The target is lipoprotein LppH from Mycobacterium, possibly a single domain of it.

Target sequence: MQSWSSCSNRRFVEVTPGQDDAAWTVADVVNDNGMLSSSQVQEGGDGWTCQRALTARNNVTIDIVTCAYSQPDLVAIGIANQIAAKVAKQ

Starting nanobody, numbered sequentially along the chain rather than by an antibody scheme: QVQLAESGGGLVQPGGSLRLSCSASGGIIDNYAFGWYRQAPGKQRELVASIGNALLGLTNYADSVKGRFTISRDNVEKRVYLEMNNLKPEDTAVYYCNARYPPYKYWGQGTQVTVSS

Folding the sequences together gives this model.
């Protein structure tokens, strides 16, 4: 697997035993003050998309993935922000 | 590992209603997003409605069924429903339940819906 940043706008194939191969197109990584986010869309998946948000606060790594047929922007980011805010109060 | 079984299909008059049910077993069903697909004779299978996992629960619909179809899930009974109202002859198809939790995807065997006078 290529590094997070170097995998932007790349196609890759996921091979899972007992399942058909799945191909994904990965969007550009966005870095907003240390909140990294990206999404990947499955080819032939009828809009099936996974969004990942990755950040760290107070020595805690926060890594959220959400997948759906139609995913509102910022759902993974919104969850990560809520967790980061709770971690910051500690 | 996930097994899906559809029920509730049948013959109905135009303007009528049906409620499809998809029972799901084998695995942690709350983690799965679900879709209802349909396939009419000679046509490609198409997604008509989807619902996110138990936490998110976001719904989406094909334009051809918006306002007429409603997808929902019962996380206790591990069932997914498609309420179909104001049915039209063009809704005639085999309806399939689909479950996804990457990298896993599963299909049911389908239930026939026929809308005819």
């Amino acid at each position: 697997m290529q590094s997070w940043s170097s995998c932007s706008n790349r196609r890759f194939v996921e091979v899972t035993p007992g399942q058909d191969d799945a191909a994904w197109t990965v969007a550009d990584v966005v870095n907003d003050n240390g909140m990294l986010s990206s999404s990947q869309v499955q080819e032939g998946g009828d809009g099936w998309t996974c969004q990942r948000a990755l950040t760290a606060r107070n020595n805690v790594t926060i890594d959220i993935v959400t997948c759906a047929y139609s995913q509102p922007d910022l759902v993974a980011i919104g969850i990560a922000n809520q967790i980061a805010a709770k971690v910051a109060k500690q | 590992q996930v097994q899906l079984a559809e029920s509730g299909g049948g013959l109905v008059q135009p303007g009528g209603s049906l409620r499809l049910s998809c029972s799901a077993s084998g695995g942690i069903i709350d983690n799965y997003a679900f879709g209802w697909y349909r396939q009419a004779p000679g046509k490609q299978r198409e997604l008509v409605a989807s619902i996110g996992n138990a936490l998110l629960g976001l719904t989406n619909y094909a334009d051809s069924v918006k306002g007429r179809f409603t997808i929902s899930r019962d996380n206790v009974e591990k069932r997914v429903y498609l309420e179909m109202n104001n049915l039209k002859p063009e809704d005639t198809a085999v309806y399939y339940c689909n479950a996804r939790y990457p990298p896993y995807k599963y299909w049911g065997q389908g239930t026939q819906v026929t809308v005819s006078s």

Nothing here is measured in a lab: every structure is computed, and every effect is judged from the predicted interface.

## R100H

Q: What happens when the binder's CDR3 arginine becomes histidine, R100H?

A: The swap is expected to reduce affinity. R100 hydrogen-bonds to target Q42 and Y69 and lies against W48 and Y69. The mutant cannot be placed reliably on the target, so its contacts are unknown, but histidine probably lacks the reach to do both jobs. The starting design remains the current lead.

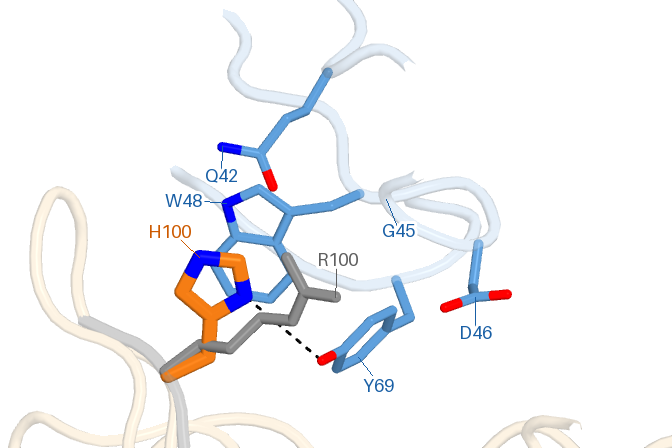
R100H, with the old side chain in gray, the new one in orange and target residues, including Q42, W48 and Y69, in blue. Dashes in these pictures mark polar contacts in a single prediction; the text follows the consensus of the predictions, so the two can differ.

## L58K

Q: How does a positive charge in the binder's CDR2, L58K, fare?

A: Predicted affinity stays about the same. Leucine rests on target P72, while lysine rests on D73 instead. One contact seems simply to replace another, and the leucine stays.

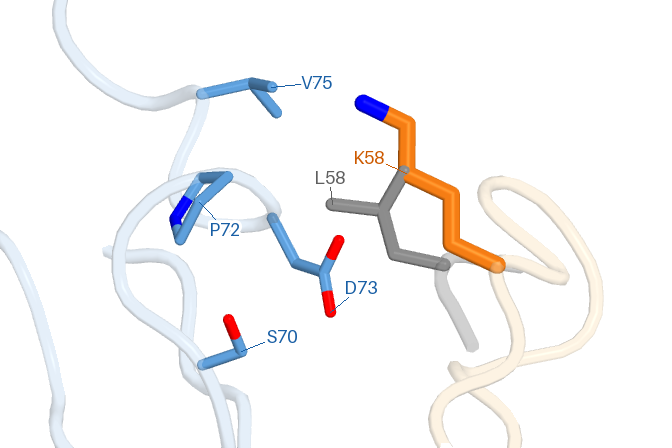
L58K with target S70, P72, D73 and V75.

## K105N

Q: And removing a charge from the binder's CDR3, with K105N?

A: No real change in affinity is expected. Lysine and asparagine both hydrogen-bond to target Q19 through the backbone, which requires no particular side chain. The current lead keeps K105.

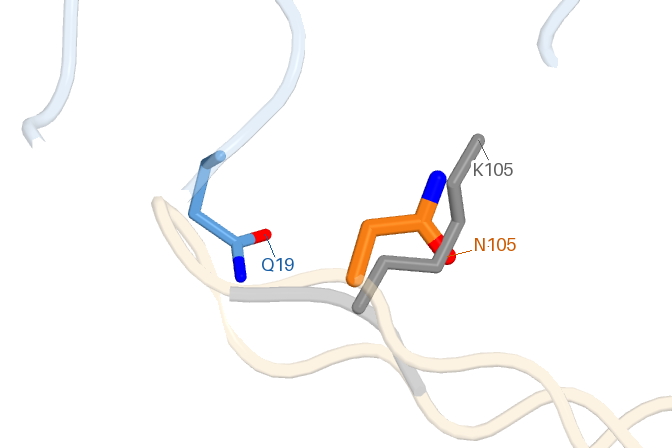
K105N with target Q19.

## S50V

Q: What does S50V do in the binder's CDR2?

A: It is expected to reduce affinity. The small serine sits against target Y69, and the valine mutant yields no dependable binding pose. A branched, nonpolar side chain may crowd that ring, and the swap is dropped.

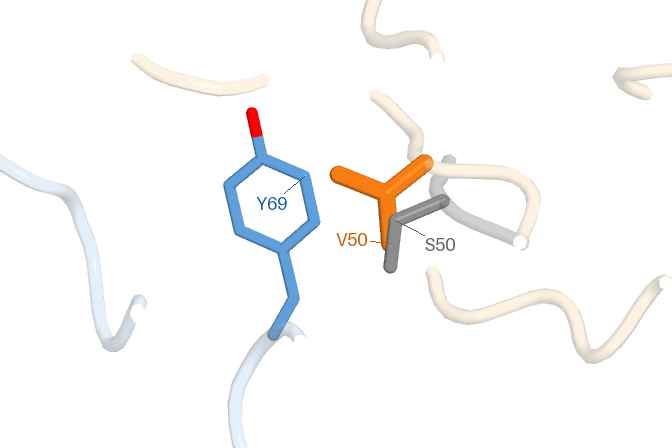
S50V with target Y69.

## P102Y

Q: Suppose a proline in the binder's CDR3 becomes tyrosine, P102Y?

A: This is expected to enhance affinity. Proline touches target W48 and C67. Tyrosine leaves W48 but spreads across E14, W24, C50, V65 and C67, and hydrogen-bonds to E14. A broad ring with a polar tip seems to suit this largely nonpolar patch with an acid beside it. Although binder Y37 loses its packing on target D46, the mutant becomes the current lead.

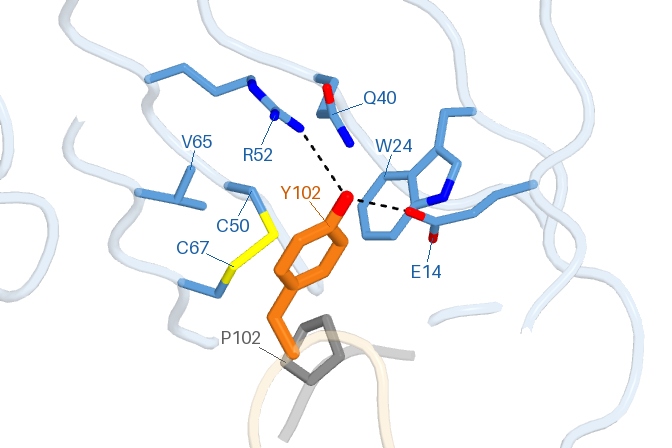
P102Y with target residues including E14, W24, C50, V65 and C67.

## F34Y

Q: What comes of adding a hydroxyl in the binder's CDR1, F34Y?

A: Affinity is expected to hold roughly steady. Either ring only grazes target Y69, so the hydroxyl probably has little to work with. A hydrogen bond appears between binder N60 and target S70 without shifting the outcome, and F34 stays.

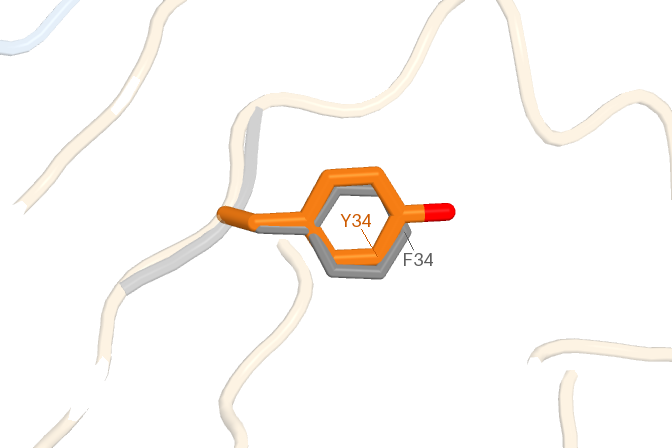
F34Y, with no target residue near enough to be drawn.

## L58F

Q: What about an aromatic ring in the binder's CDR2, L58F?

A: The ring is expected to enhance affinity. In the current lead, leucine touches target S70, P72 and D73; phenylalanine lies on A68, Q71 and P72. Its flat face plausibly fits the alanine and proline better.

Elsewhere, binder Y37 regains its packing on target D46 and binder N60 hydrogen-bonds to the backbone of target Y69, while binder Y102 loses target V65. L58F joins P102Y in the current lead.

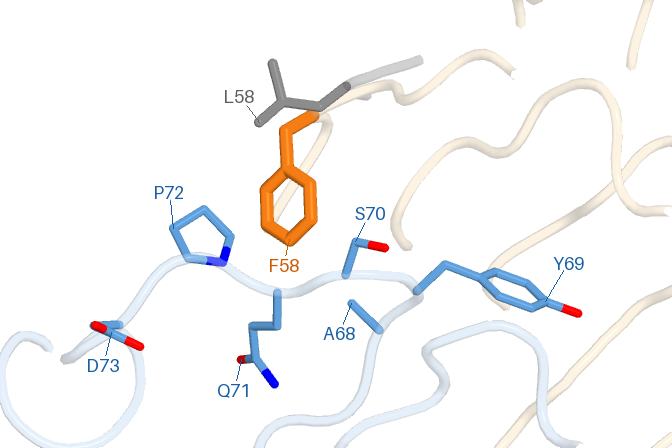
L58F with target residues A68 through D73.

## R100V

Q: Now take a short, branched side chain in the binder's CDR3: what does R100V do?

A: It is expected to reduce affinity sharply, and no trustworthy pose emerges. Valine cannot supply arginine's hydrogen bonds to target Q42 and Y69, and is probably too short to cover W48 as arginine does. R100 stays.

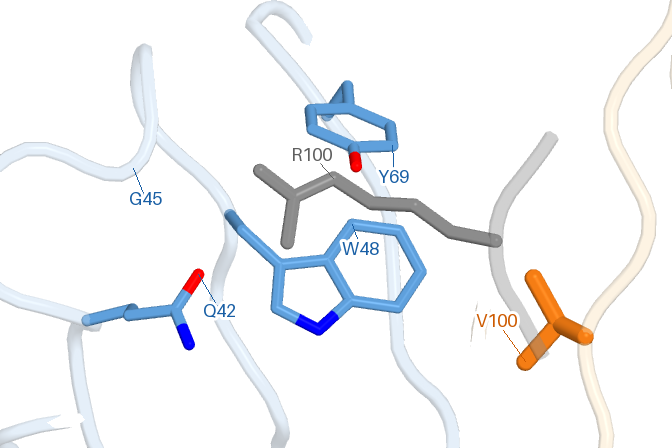
R100V with target Q42, G45, W48 and Y69.

## Y104P

Q: How does proline fare in place of a binder CDR3 tyrosine, Y104P?

A: A large reduction in affinity is expected. Tyrosine lies against the target loop at T16 and Q19, whereas proline just brushes Q19. Binder R100 also loses its hydrogen bond to target Y69, suggesting that the disturbance spreads along CDR3. A new bond from binder Y102 to target Q40 does not compensate, and the swap is dropped.

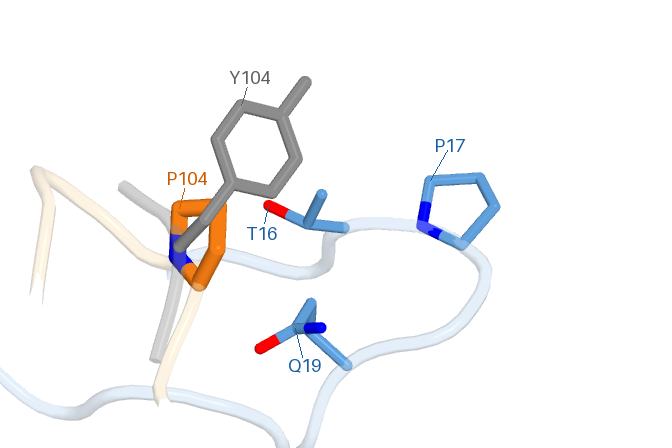
Y104P with target T16, P17 and Q19.

## Y104I

Q: And isoleucine at the same binder position, Y104I?

A: This swap is expected to reduce affinity, though less than proline. Isoleucine keeps the packing on target Q19 but loses T16, and the bond from binder R100 to target Y69 goes again. Nonpolar bulk apparently replaces only part of the ring, so Y104 stays.

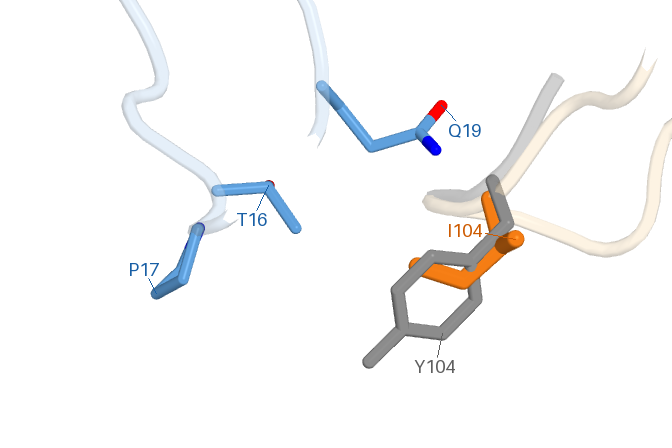
Y104I with target T16, P17 and Q19.

## R100N

Q: What if the binder's R100 becomes a small amide, R100N?

A: The mutant is expected to have reduced affinity. Asparagine still touches target W48, but loses both hydrogen bonds and the packing on Y69, presumably for lack of length. Binder K105 picks up a bond to target Q42, yet the current lead, with arginine, stays ahead.

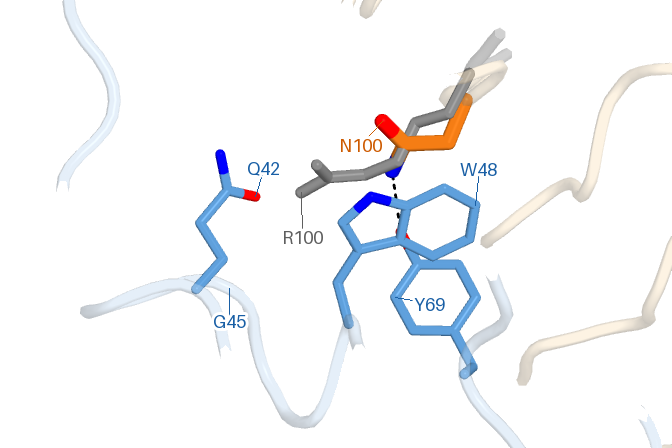
R100N with target Q42, G45, W48 and Y69.

## G52A

Q: What does a single methyl group in the binder's CDR2, G52A, do?

A: It is expected to enhance affinity. Glycine has no consistent target contact, and alanine only skims target A68, which hardly explains the gain. However, binder L56 now settles on V75 in a target helix. Alanine restricts the backbone more than glycine, so it may steady CDR2 in a useful shape. The current lead now carries G52A, L58F and P102Y.

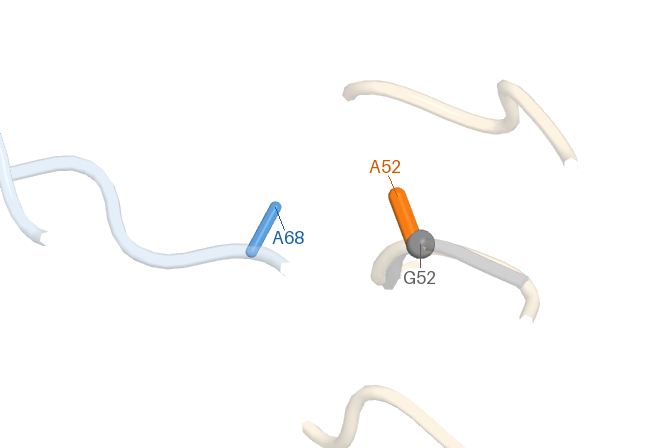
G52A with target A68.

## Y104Q

Q: How does a flexible, polar side chain fare at binder position 104, Y104Q?

A: Glutamine is expected to reduce affinity. It loses tyrosine's contact with target T16 and retains only a glancing one with Q19. With no loss seen elsewhere, the missing ring surface is the likely cause, and the swap is dropped.

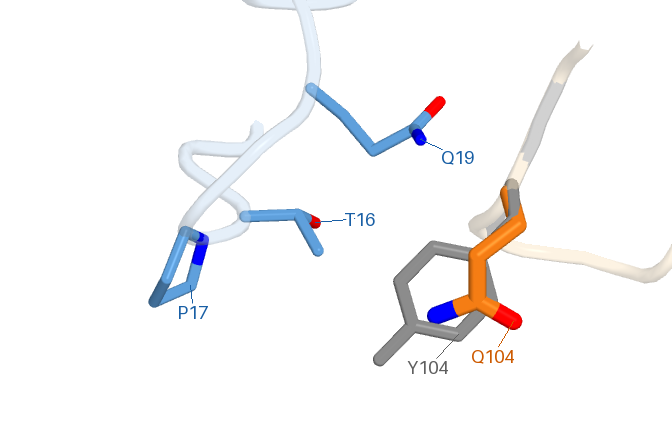
Y104Q with target T16, P17 and Q19.

## K105N on the current lead

Q: What does the binder swap K105N do alongside G52A, L58F and P102Y?

A: This time it is expected to reduce affinity. The backbone hydrogen bond to target Q19 survives, so the contacts do not explain the drop. A swap that looks neutral in one design need not be neutral in another, and K105 stays.

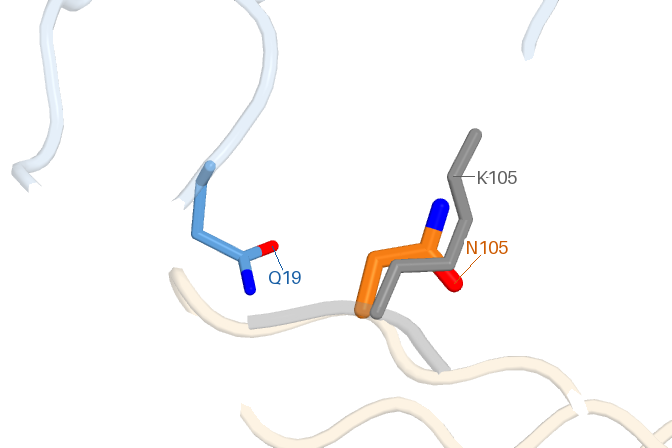
K105N with target Q19.

## Y104D

Q: What about an acid at binder position 104, Y104D?

A: Affinity is expected to fall steeply. Aspartate loses target T16 and scarcely reaches Q19, and binder R100 loses its bond to target Y69. A short, charged group seems a poor substitute for a ring lying against this uncharged stretch of loop. The current lead is unchanged.

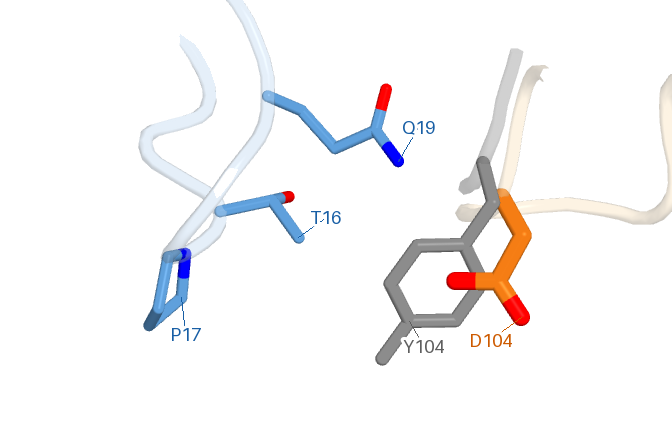
Y104D with target T16, P17 and Q19.

## A33V

Q: Suppose the binder's CDR1 alanine grows to valine, A33V?

A: The larger residue is expected to reduce affinity. Alanine touches target W48; valine keeps that contact and adds Y69, but binder F58 comes away from target P72. The extra bulk may nudge the binder out of its fit, so an added contact is not necessarily a gain. A33 stays.

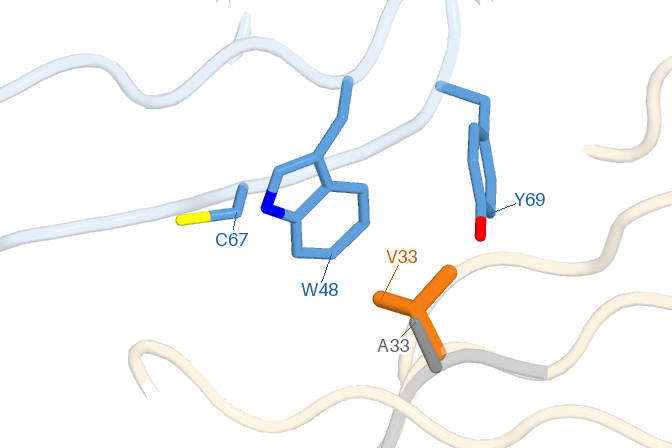
A33V with target W48, C67 and Y69.

## R100L

Q: How does leucine do at binder position 100, R100L?

A: It is expected to reduce affinity greatly, and the mutant has no reliable pose. Like valine, leucine cannot hydrogen-bond to target Q42 or Y69. Both cost more than histidine or asparagine, though on different leads, suggesting that this site needs polar groups as well as reach. The arginine is kept.

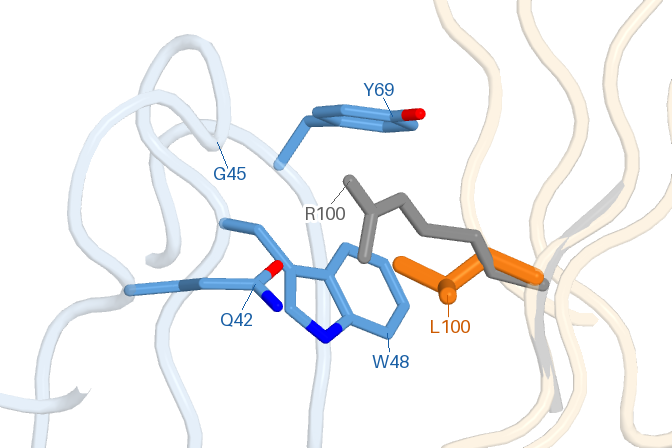
R100L laid onto the earlier design's pose, with target Q42, G45, W48 and Y69.

## Y104G

Q: What if binder position 104 has no side chain at all, Y104G?

A: A severe reduction in affinity is expected, and Y104 stays. Glycine loses target T16 and hardly meets Q19, while binder R100 loses its bond to target Y69 and binder Y102 slips off target C50. The tyrosine may therefore brace CDR3 as well as touch the target. Every large drop at this position combines weakened Q19 contact with loss of the R100 bond.

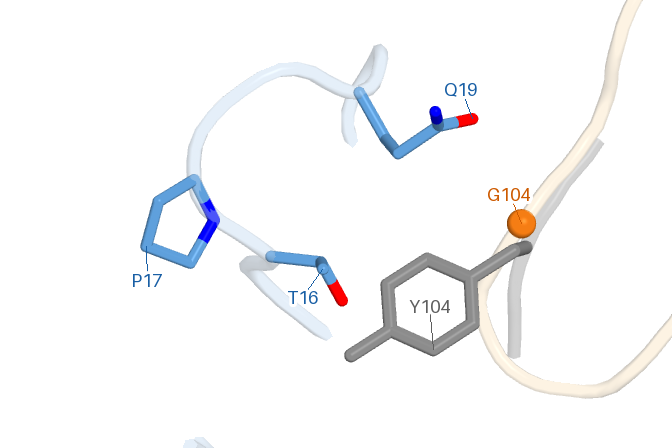
Y104G with target T16, P17 and Q19.

## F58V

Q: What follows from shrinking the binder's CDR2 phenylalanine, F58V?

A: Valine is expected to reduce affinity. Phenylalanine covers target A68, Q71 and P72, while valine makes no lasting target contact. Leucine and lysine both reach the target from here, so valine is probably just too short. F58 stays.

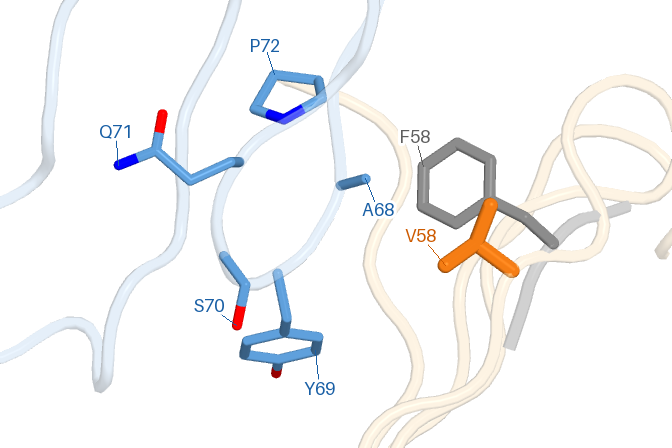
F58V with target residues A68 through P72.

## What LppH wants from a binder

The best design carries G52A, L58F and P102Y. Its modelled interface is confident, and it is expected to have much higher affinity than the starting nanobody.

Final sequence: QVQLAESGGGLVQPGGSLRLSCSASGGIIDNYAFGWYRQAPGKQRELVASIANALLGFTNYADSVKGRFTISRDNVEKRVYLEMNNLKPEDTAVYYCNARYYPYKYWGQGTQVTVSS

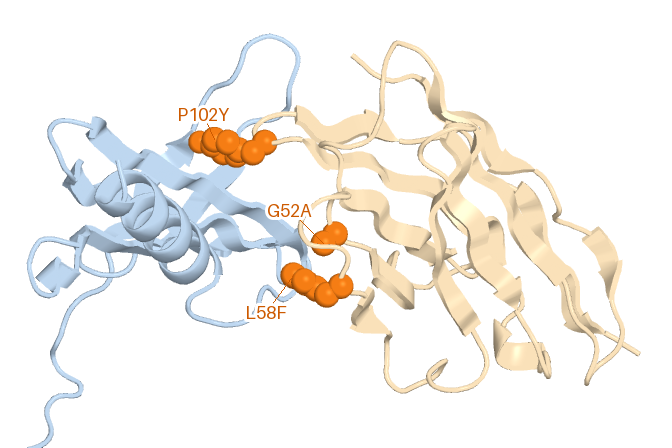
The final complex, with the target in pale blue, the binder in pale orange and the side chains that differ from the start as orange spheres.

The predictions favor an interface centered on target Y69 and W48. Binder R100 lies against both and hydrogen-bonds to target Q42 and Y69, apparently needing both its length and its polar tip. Small residues at binder positions 33 and 50 seem to leave room for the two rings. Binder Y37, L47, N60 and N98 also contact target Y69, though none is tested by a swap.

Around this center, the predictions favor three aromatic binder residues: Y102 on target W24, C50 and C67, with a hydrogen bond to E14; F58 on target A68, Q71 and P72; and Y104 on target T16 and Q19. They also favor alanine over glycine at binder position 52, which accompanies packing of binder L56 on target V75, and keeping lysine at 105.

In the binder, they argue against valine at 33, 50 or 58, against giving up the ring at 104, especially for proline, aspartate or glycine, and against shortening R100, above all to a purely nonpolar side chain.